The target was a DUF7455 domain-containing protein from Microbacterium, possibly a single domain of it. Its binding site comprised largely hydrophobic strands, neighboring loops and a few helical residues.

Target sequence: TRANGVEVDDEDYSRATCDQCGIAVRARFVAALPSGGVLCYCGSHTRQHWTALNNLGALVVELSTV

The binder was an antibody Fv, numbered sequentially along each chain.

Starting sequences: VH: QVQLQESGPGLVKPSETLSLTCTVSGGSISRKLVIWGWIRQPPGKGLEWIGSIFSNGNATYNPSLKSRVTISVDTSKNQFSLKMNSMTAADTAVYYCARASLKIAYSDGPRKVMAIDYWGQGTLVTVSS VL: QSALTQPPSVSGAPGQRVAISCTGSSANIGAGQGVHWYQQLPRTAPKLLIYGNDERPSGVPDRFSGSQSGTSASLVITGLQPEDEADYFCQSVDLSLNIAVFGTGTKVTVL

This is the structural model for those sequences.
């Protein structure tokens, strides 16, 4: 899986759910912050929060589908 | 195994700049979803987070220190560094470099968190005239 | 928020149970990013003891356990051993400030 030109190990991320939607909705993206914060979002919420995530210096990675 | 080793001067004069380097071995500094951080501990006191950085240069800093701190990464040397300007006696501390990585935890279903899983040995920096 | 609040010290006899509180706010512990605990043995670097509120890394005995509720977290040591004498620090993230926050530290003394 690639995001922002960075290839990531997606082994441990396949079961994540969207932090805003809840456990019924699979996350499509992981946003890691340099502070150590981690947010997992579906596509819609990733788009909604995109500017804020980038302003915080987030590394946003698309999760691969199983 | 990943190992972290701090290097730099143990003595700094007041008003001068501290420069420390952390050398990473047994793993790559460019590894994805890994954060490189600096933490300090004044003698007999607690831990204070200074700042953290991704290998792409995106960083965040302790607001009380932000005006005088810069953290940077040198991927070609597998190192990251701390510069702290305008040192005073209050900055005397053991300085640690550290790595935080992504982990999975259960509280109410699977959740991803980042926790510090490797610490350097620490280096004492004394600020004295 | 500059630090999470911990008691300065707790003590117990070998075999006893001790608990260490870690109190923060809705902006950090209460924001759901997990609370991590680090053990610092005398004259050594800290090491990860508990992550994500209640997960033990490999090699950490099951007498160490953690929990989080609301804006506070707790580390419990059961069956206290002499080698547990150390400083313990909690750590959280403040998402809004984009910072990591350590607790003030607790010295555990084994009587």
């Amino acid at each position: 899986t690639r995001a922002n030109g960075v290839e990531v190990d997606d082994e441990d991320y396949s079961r994540a759910t969207c932090d805003q939607c809840g456990i019924a909705v699979r996350a499509r993206f992981v946003a890691a912050l340099p502070s150590g914060g981690v947010l997992c979002y579906c596509g819609s919420h990733t788009r909604q929060h995109w500017t804020a995530l980038n302003n915080l210096g987030a590394l946003v990675v698309e999760l691969s589908t199983v | 195994q990943v190992q972290l080793q701090e290097s730099g001067p143990g003595l700094v004069k007041p008003s001068e700049t501290l420069s420390l380097t952390c050398t990473v071995s047994g793993g790559s500094i460019s590894r994805k979803l890994v954060i490189w951080g600096w933490i300090r501990q004044p003698p007999g006191k607690g831990l204070e987070w200074i700042g953290s950085i991704f290998s792409n240069g995106n960083a965040t800093y302790n607001p009380s220190l932000k005006s005088r701190v810069t953290i940077s990464v040198d991927t070609s040397k597998n190192q990251f560094s701390l510069k702290m300007n305008s040192m005073t006696a209050a900055d005397t501390a053991v300085y640690y470099c550290a790595r935080a990585s992504l982990k999975i935890a259960y509280s109410d279903g699977p959740r991803k968190v980042m926790a510090i899983d490797y610490w350097g040995q620490g280096t004492l920096v004394t600020v004295s005239s | 928020q500059s630090a999470l609040t911990q008691p300065p010290s707790v003590s117990g006899a070998p075999g006893q149970r001790v608990a260490i509180s870690c109190t923060g706010s809705s902006a950090n512990i209460g924001a759901g990013q997990g609370v991590h605990w680090y053990q610092q043995l005398p004259r050594t670097a800290p090491k990860l003891l508990i992550y994500g509120n209640d997960e033990r890394p490999s090699g950490v005995p099951d007498r160490f356990s953690g929990s989080q509720s609301g804006t506070s977290a707790s580390l419990v040591i059961t069956g206290l051993q002499p080698e547990d004498e150390a400083d313990y620090f909690c750590q959280s993230v403040d998402l809004s400030l984009n910072i990591a926050v350590f607790g003030t530290g607790t010295k555990v003394t084994v009587l």

All structures and binding effects here were predicted computationally, and none is an experimental finding.

Round 1 changed heavy-chain isoleucine 35 to serine and light-chain valine 93 to arginine, and the predicted complex was far less stable. The serine nearly lost contact with target Pro34, while the arginine kept valine's contacts along target Ser35 to Gly37 and hydrogen-bonded to Ser35. Lost nonpolar packing or a bulky charge against this turn could have been responsible.

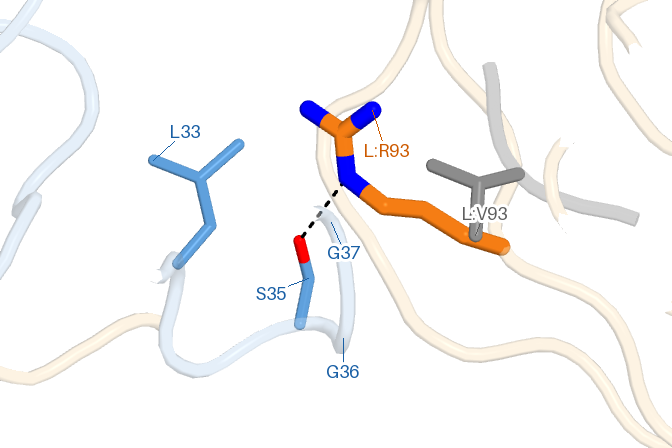
Light-chain valine 93 to arginine beside target Ser35, Gly36 and Gly37, with the old side chain gray, the new one orange and target residues blue. The close-ups each come from a single predicted structure, whose polar contacts are dashed; only those that persist from model to model count as bonds in the text.

In round 2, the heavy-chain leucine 33 to phenylalanine variant was modelled to bind about as favorably as the running best. Leucine had touched target Val61, and the ring also reached Val30, Ala32 and Leu59. Wider hydrophobic coverage brought no evident benefit, so leucine stayed.

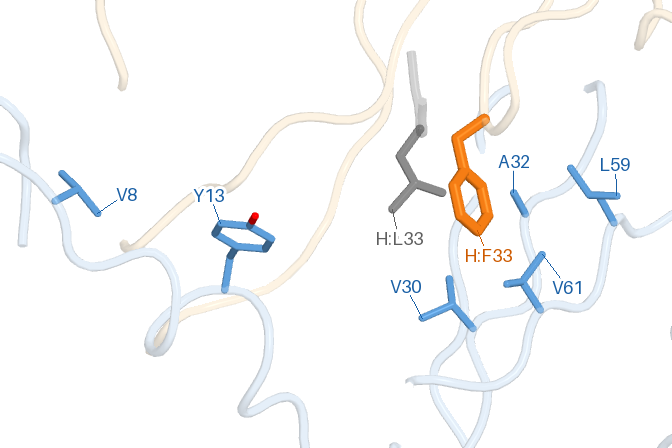
Heavy-chain leucine 33 to phenylalanine, with target Val30, Ala32, Leu59 and Val61.

Round 3's binder, bearing heavy-chain phenylalanine 54 to tryptophan, was predicted to engage less tightly than the running best. Tryptophan kept the contacts with target Ala32, Leu33, Pro34 and Leu59 and added hydrogen bonds to the Ala32 and Gly57 backbones. However, heavy-chain Asn58 lost its own bond to target Gly57, suggesting that the larger ring disturbed its neighbor.

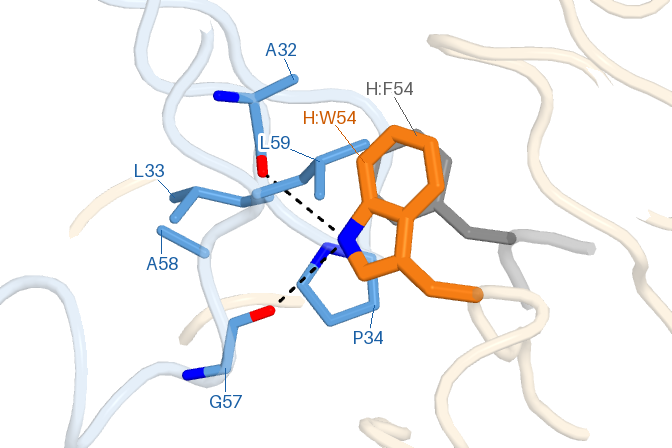
Heavy-chain phenylalanine 54 to tryptophan, with target Ala32, Pro34, Gly57 and Leu59.

For round 4's heavy-chain arginine 111 to phenylalanine, computed association was on par with the running best. Neither residue contacted the target consistently, which probably explained the tolerance.

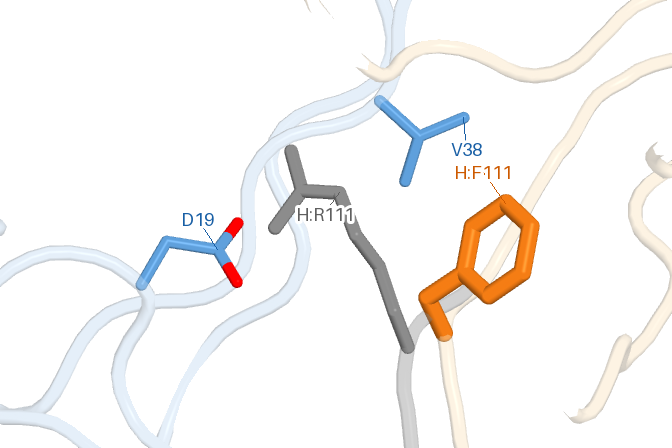
Heavy-chain arginine 111 to phenylalanine, with target Asp19 and Val38.

With heavy-chain methionine 114 to isoleucine in round 5, the complex was expected to be about as stable as before. Both hydrophobic side chains rested against target Gly36 and Val38, apparently serving equally well. The starting design remained the running best.

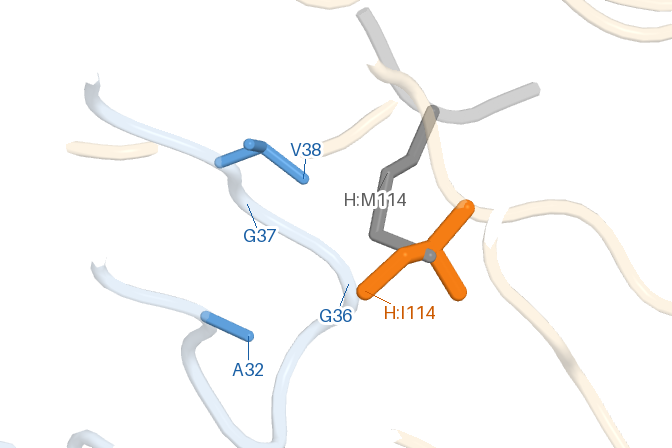
Heavy-chain methionine 114 to isoleucine, with target Gly36 and Val38.

Round 6 combined heavy-chain lysine 32 to isoleucine and leucine 33 to phenylalanine, and modelled binding roughly matched the running best. Unlike lysine, isoleucine settled against target Ala3, Asn4, Leu59 and Val61, while phenylalanine added target Val30 and Ala32. The contacts did not explain why this extra packing gained nothing.

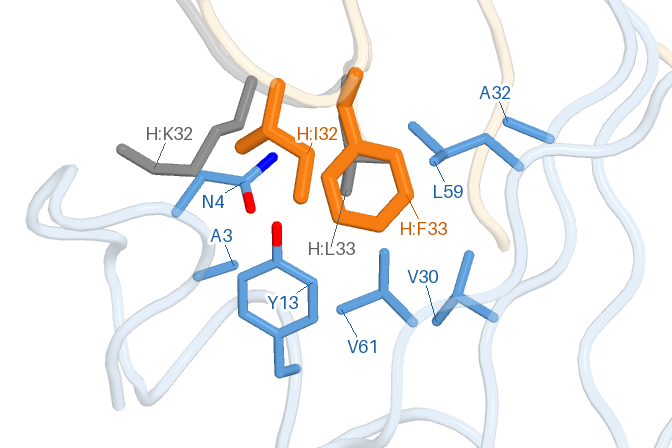
Heavy-chain lysine 32 to isoleucine and leucine 33 to phenylalanine, with target Ala3, Asn4, Val30, Ala32, Leu59 and Val61.

In round 7, the binder bearing heavy-chain lysine 112 to leucine was predicted to engage more tightly than the running best. Lysine had packed only against target Tyr13, whereas leucine also met Ala16, Val30 and Cys40, a nonpolar patch that probably suited an uncharged side chain. Elsewhere, heavy-chain Arg31 gained a salt bridge to target Asp9, and the heavy-chain Leu102 backbone hydrogen-bonded to target Tyr13. The substitution was carried forward.

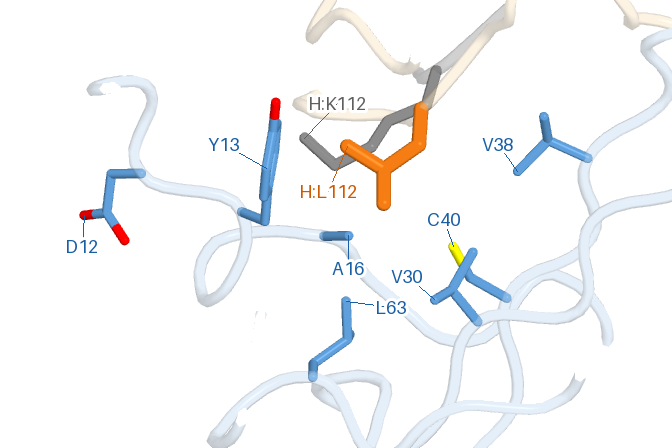
Heavy-chain lysine 112 to leucine, with target Tyr13, Ala16, Val30 and Cys40.

For round 8's heavy-chain arginine 31 to lysine, predicted association was level with the running best. Arginine's salt bridges to target Glu7 and Asp9 disappeared, and lysine found no lasting partner, so those charge pairs apparently contributed little.

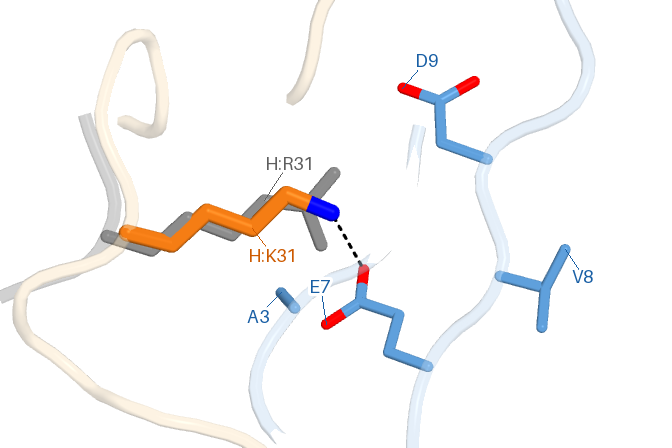
Heavy-chain arginine 31 to lysine, with target Glu7 and Asp9.

Round 9 changed heavy-chain alanine 59 to serine and leucine 112 to serine, and the computed complex was less stable. Heavy-chain position 59 still only grazed target Pro34. Heavy-chain Ser112 kept target Tyr13 but gave up Ala16, Val30 and Cys40, making the uncovered patch the likelier cause.

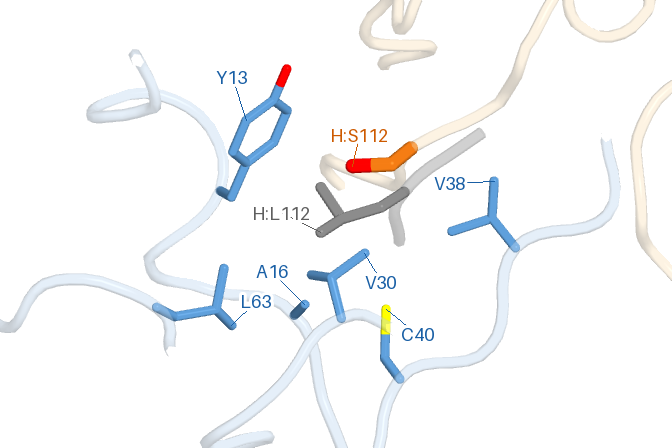
Heavy-chain leucine 112 to serine, with target Tyr13, Ala16, Val30 and Cys40.

In round 10, the light-chain isoleucine 99 to threonine variant was modelled to bind about as favorably as the running best. Both residues merely brushed target Ser35, so the added hydroxyl seemingly had little to act on. Isoleucine stayed.

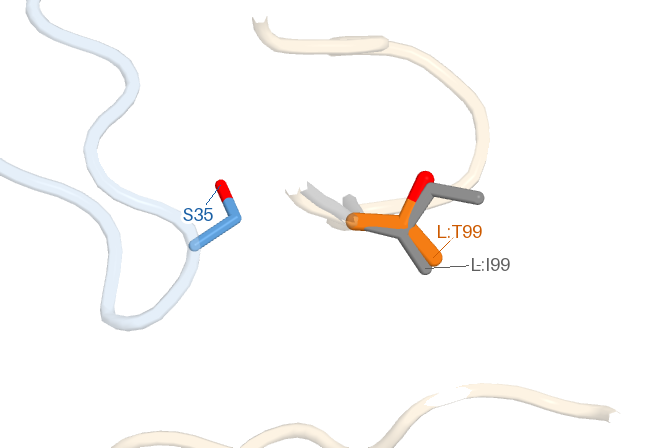
Light-chain isoleucine 99 to threonine, with target Ser35.

Round 11's binder, bearing heavy-chain asparagine 58 to arginine and leucine 112 to serine, was predicted to engage less tightly than the running best. Arginine stayed against target Gly57, but the hydrogen bond moved from that residue's backbone to Ala58's. Serine lost leucine's packing and only skimmed target Tyr13 and Val38. Either substitution could have contributed.

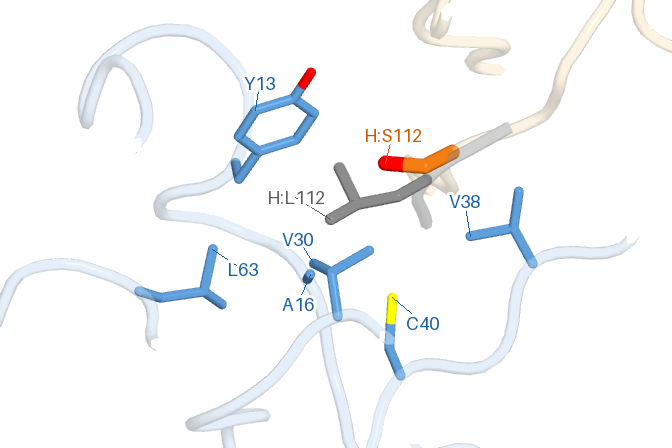
Heavy-chain leucine 112 to serine, with target Tyr13, Val30, Val38 and Cys40.

For round 12's heavy-chain isoleucine 104 to proline and light-chain isoleucine 99 to histidine, computed association was favored over the running best. Proline kept the packing against target Glu11 but lost a backbone hydrogen bond to it, and histidine, like isoleucine, scarcely reached target Ser35. Heavy-chain Leu102 gained contact with target Val30. Proline may have stiffened its loop in a useful shape, but neither substitution was tested alone. Both were carried forward.

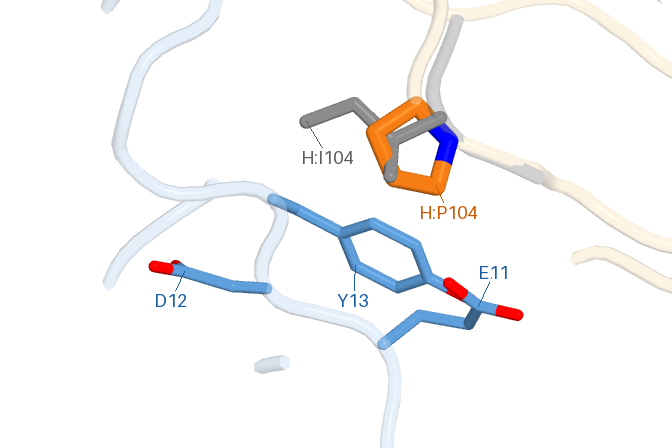
Heavy-chain isoleucine 104 to proline, with target Glu11, Asp12 and Tyr13.

With heavy-chain alanine 59 to aspartate in round 13, the complex was expected to be about as stable as before. Contact with target Pro34 remained marginal, suggesting a peripheral position that could tolerate a charge.

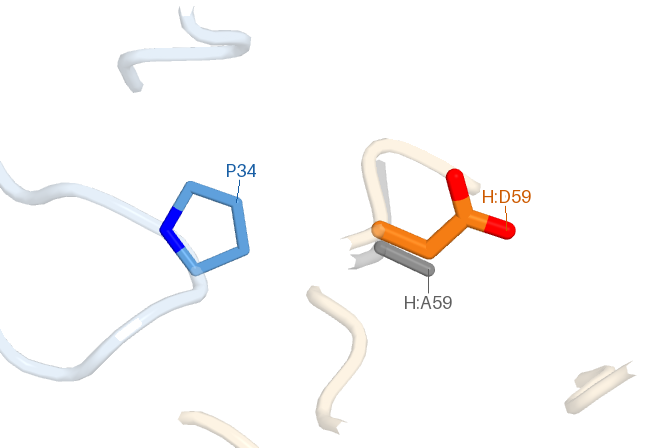
Heavy-chain alanine 59 to aspartate, with target Pro34.

Round 14 paired heavy-chain leucine 112 to serine with light-chain leucine 95 to phenylalanine, and modelled binding was far less favorable than for the running best. Serine retained only target Tyr13. Light-chain Leu95 had lain against target Gly37 and Leu39, whereas phenylalanine hardly reached Gly37. Losing packing in two places may have accounted for the large drop.

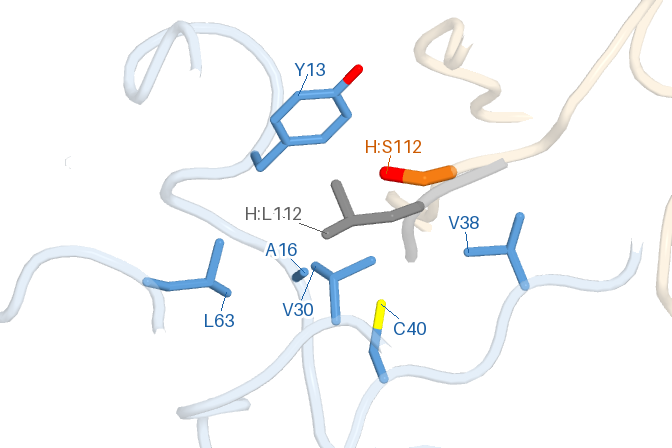
Heavy-chain leucine 112 to serine, with target Tyr13, Ala16, Val30 and Cys40.

In round 15, the binder bearing heavy-chain serine 28 to glycine and leucine 112 to glutamine was predicted to engage less tightly than the running best. Heavy-chain position 28 had no persistent contact either way. Glutamine hydrogen-bonded to the target Arg15 backbone and met Cys40 and Leu63, but lost Tyr13, Ala16 and Val30. The polar bond apparently could not replace that hydrophobic packing, although glycine might also have loosened its own loop.

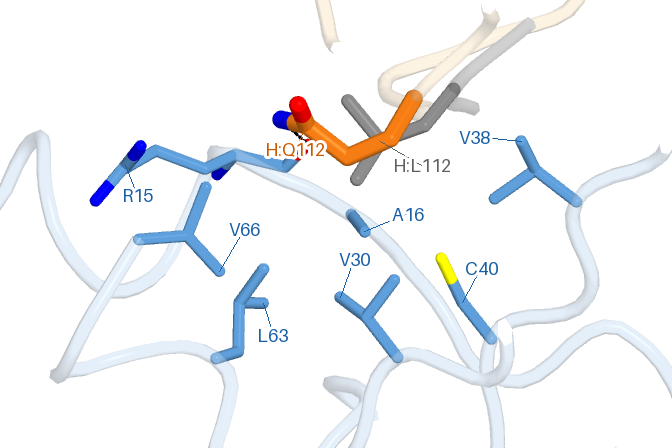
Heavy-chain leucine 112 to glutamine, with target Arg15, Cys40 and Leu63.

For round 16's light-chain alanine 100 to serine, predicted association was on par with the running best. Both small residues made only glancing contact with target Ser35.

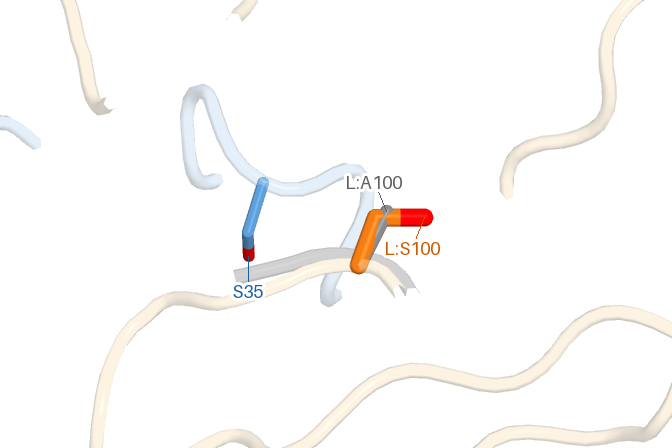
Light-chain alanine 100 to serine, with target Ser35.

With light-chain histidine 99 to threonine in round 17, the computed complex was about as stable as before. Contact with target Ser35 remained faint. Histidine stayed, but its apparent dispensability hinted that heavy-chain Pro104 had mattered more in round 12.

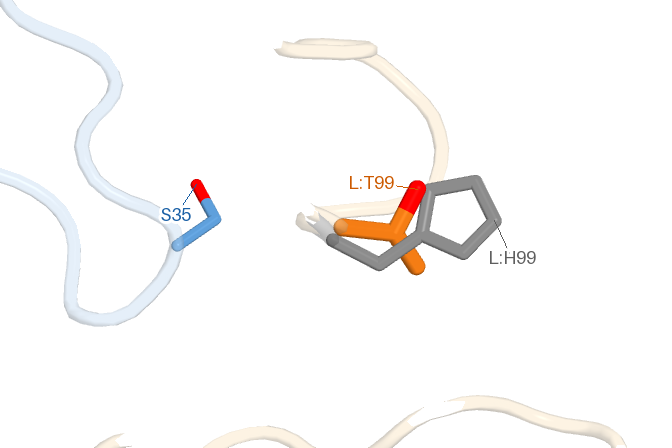
Light-chain histidine 99 to threonine, with target Ser35.

In round 18, the variant with heavy-chain serine 28 to histidine and leucine 33 to serine was modelled to bind less favorably than the running best. Heavy-chain position 28 still had no regular partner, while heavy-chain Ser33 lost leucine's contacts with target Val30, Val61 and Val66. Uncovering those valines was the more plausible cause.

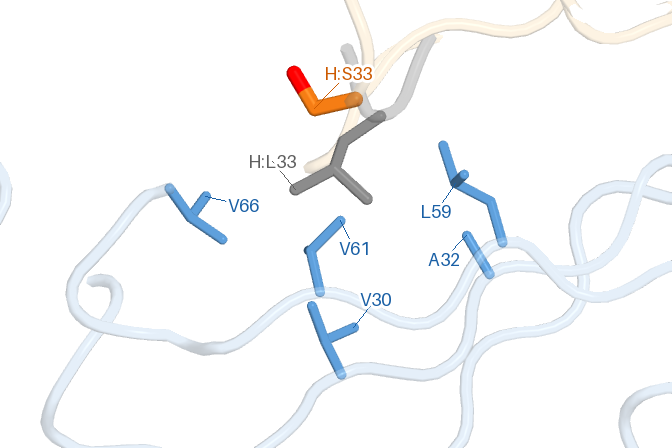
Heavy-chain leucine 33 to serine, with target Val30, Val61 and Val66.

The best design overall came from round 12 and carried heavy-chain Leu112 and Pro104 with light-chain His99. It was predicted to bind better than the starting design, and its interface was modelled with confidence.

Final sequences: VH: QVQLQESGPGLVKPSETLSLTCTVSGGSISRKLVIWGWIRQPPGKGLEWIGSIFSNGNATYNPSLKSRVTISVDTSKNQFSLKMNSMTAADTAVYYCARASLKPAYSDGPRLVMAIDYWGQGTLVTVSS VL: QSALTQPPSVSGAPGQRVAISCTGSSANIGAGQGVHWYQQLPRTAPKLLIYGNDERPSGVPDRFSGSQSGTSASLVITGLQPEDEADYFCQSVDLSLNHAVFGTGTKVTVL

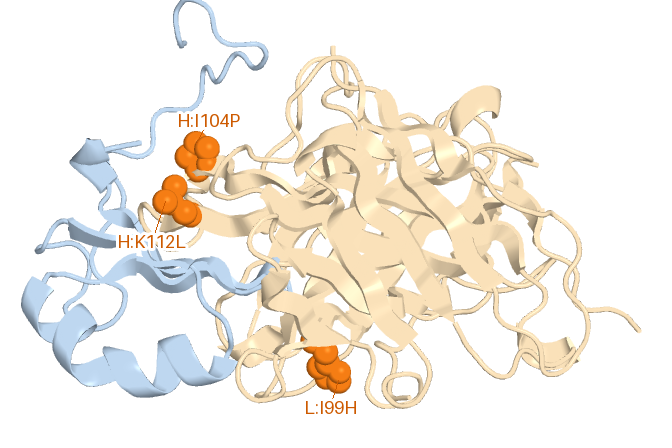
The whole final complex, with the target pale blue, the binder pale orange and side chains that differ from the start as orange spheres.

Overall, the predictions favored hydrophobic side chains fitted to the target's nonpolar surface. The clearest case was heavy-chain Leu112 against target Tyr13, Ala16, Val30 and Cys40. Leucine or phenylalanine served at heavy-chain position 33, as did methionine or isoleucine at 114, and proline at 104 probably helped. Around target Pro34 to Leu39, the favored design kept heavy-chain Ile35 and Phe54 and light-chain Val93 and Leu95. Hydrogen bonds from heavy-chain Asn58 and light-chain Gln33 and Asn98 accompanied this packing, though their individual worth was untested.

The predictions disfavored lysine at heavy-chain position 112 and tryptophan at 54. Paired substitutions argued less firmly against serine or glutamine at heavy-chain 112, serine at heavy-chain 33 or 35, arginine at light-chain 93 and phenylalanine at light-chain 95. The salt bridges from heavy-chain Arg31 and extra packing from heavy-chain positions 32 and 33 offered little predicted benefit.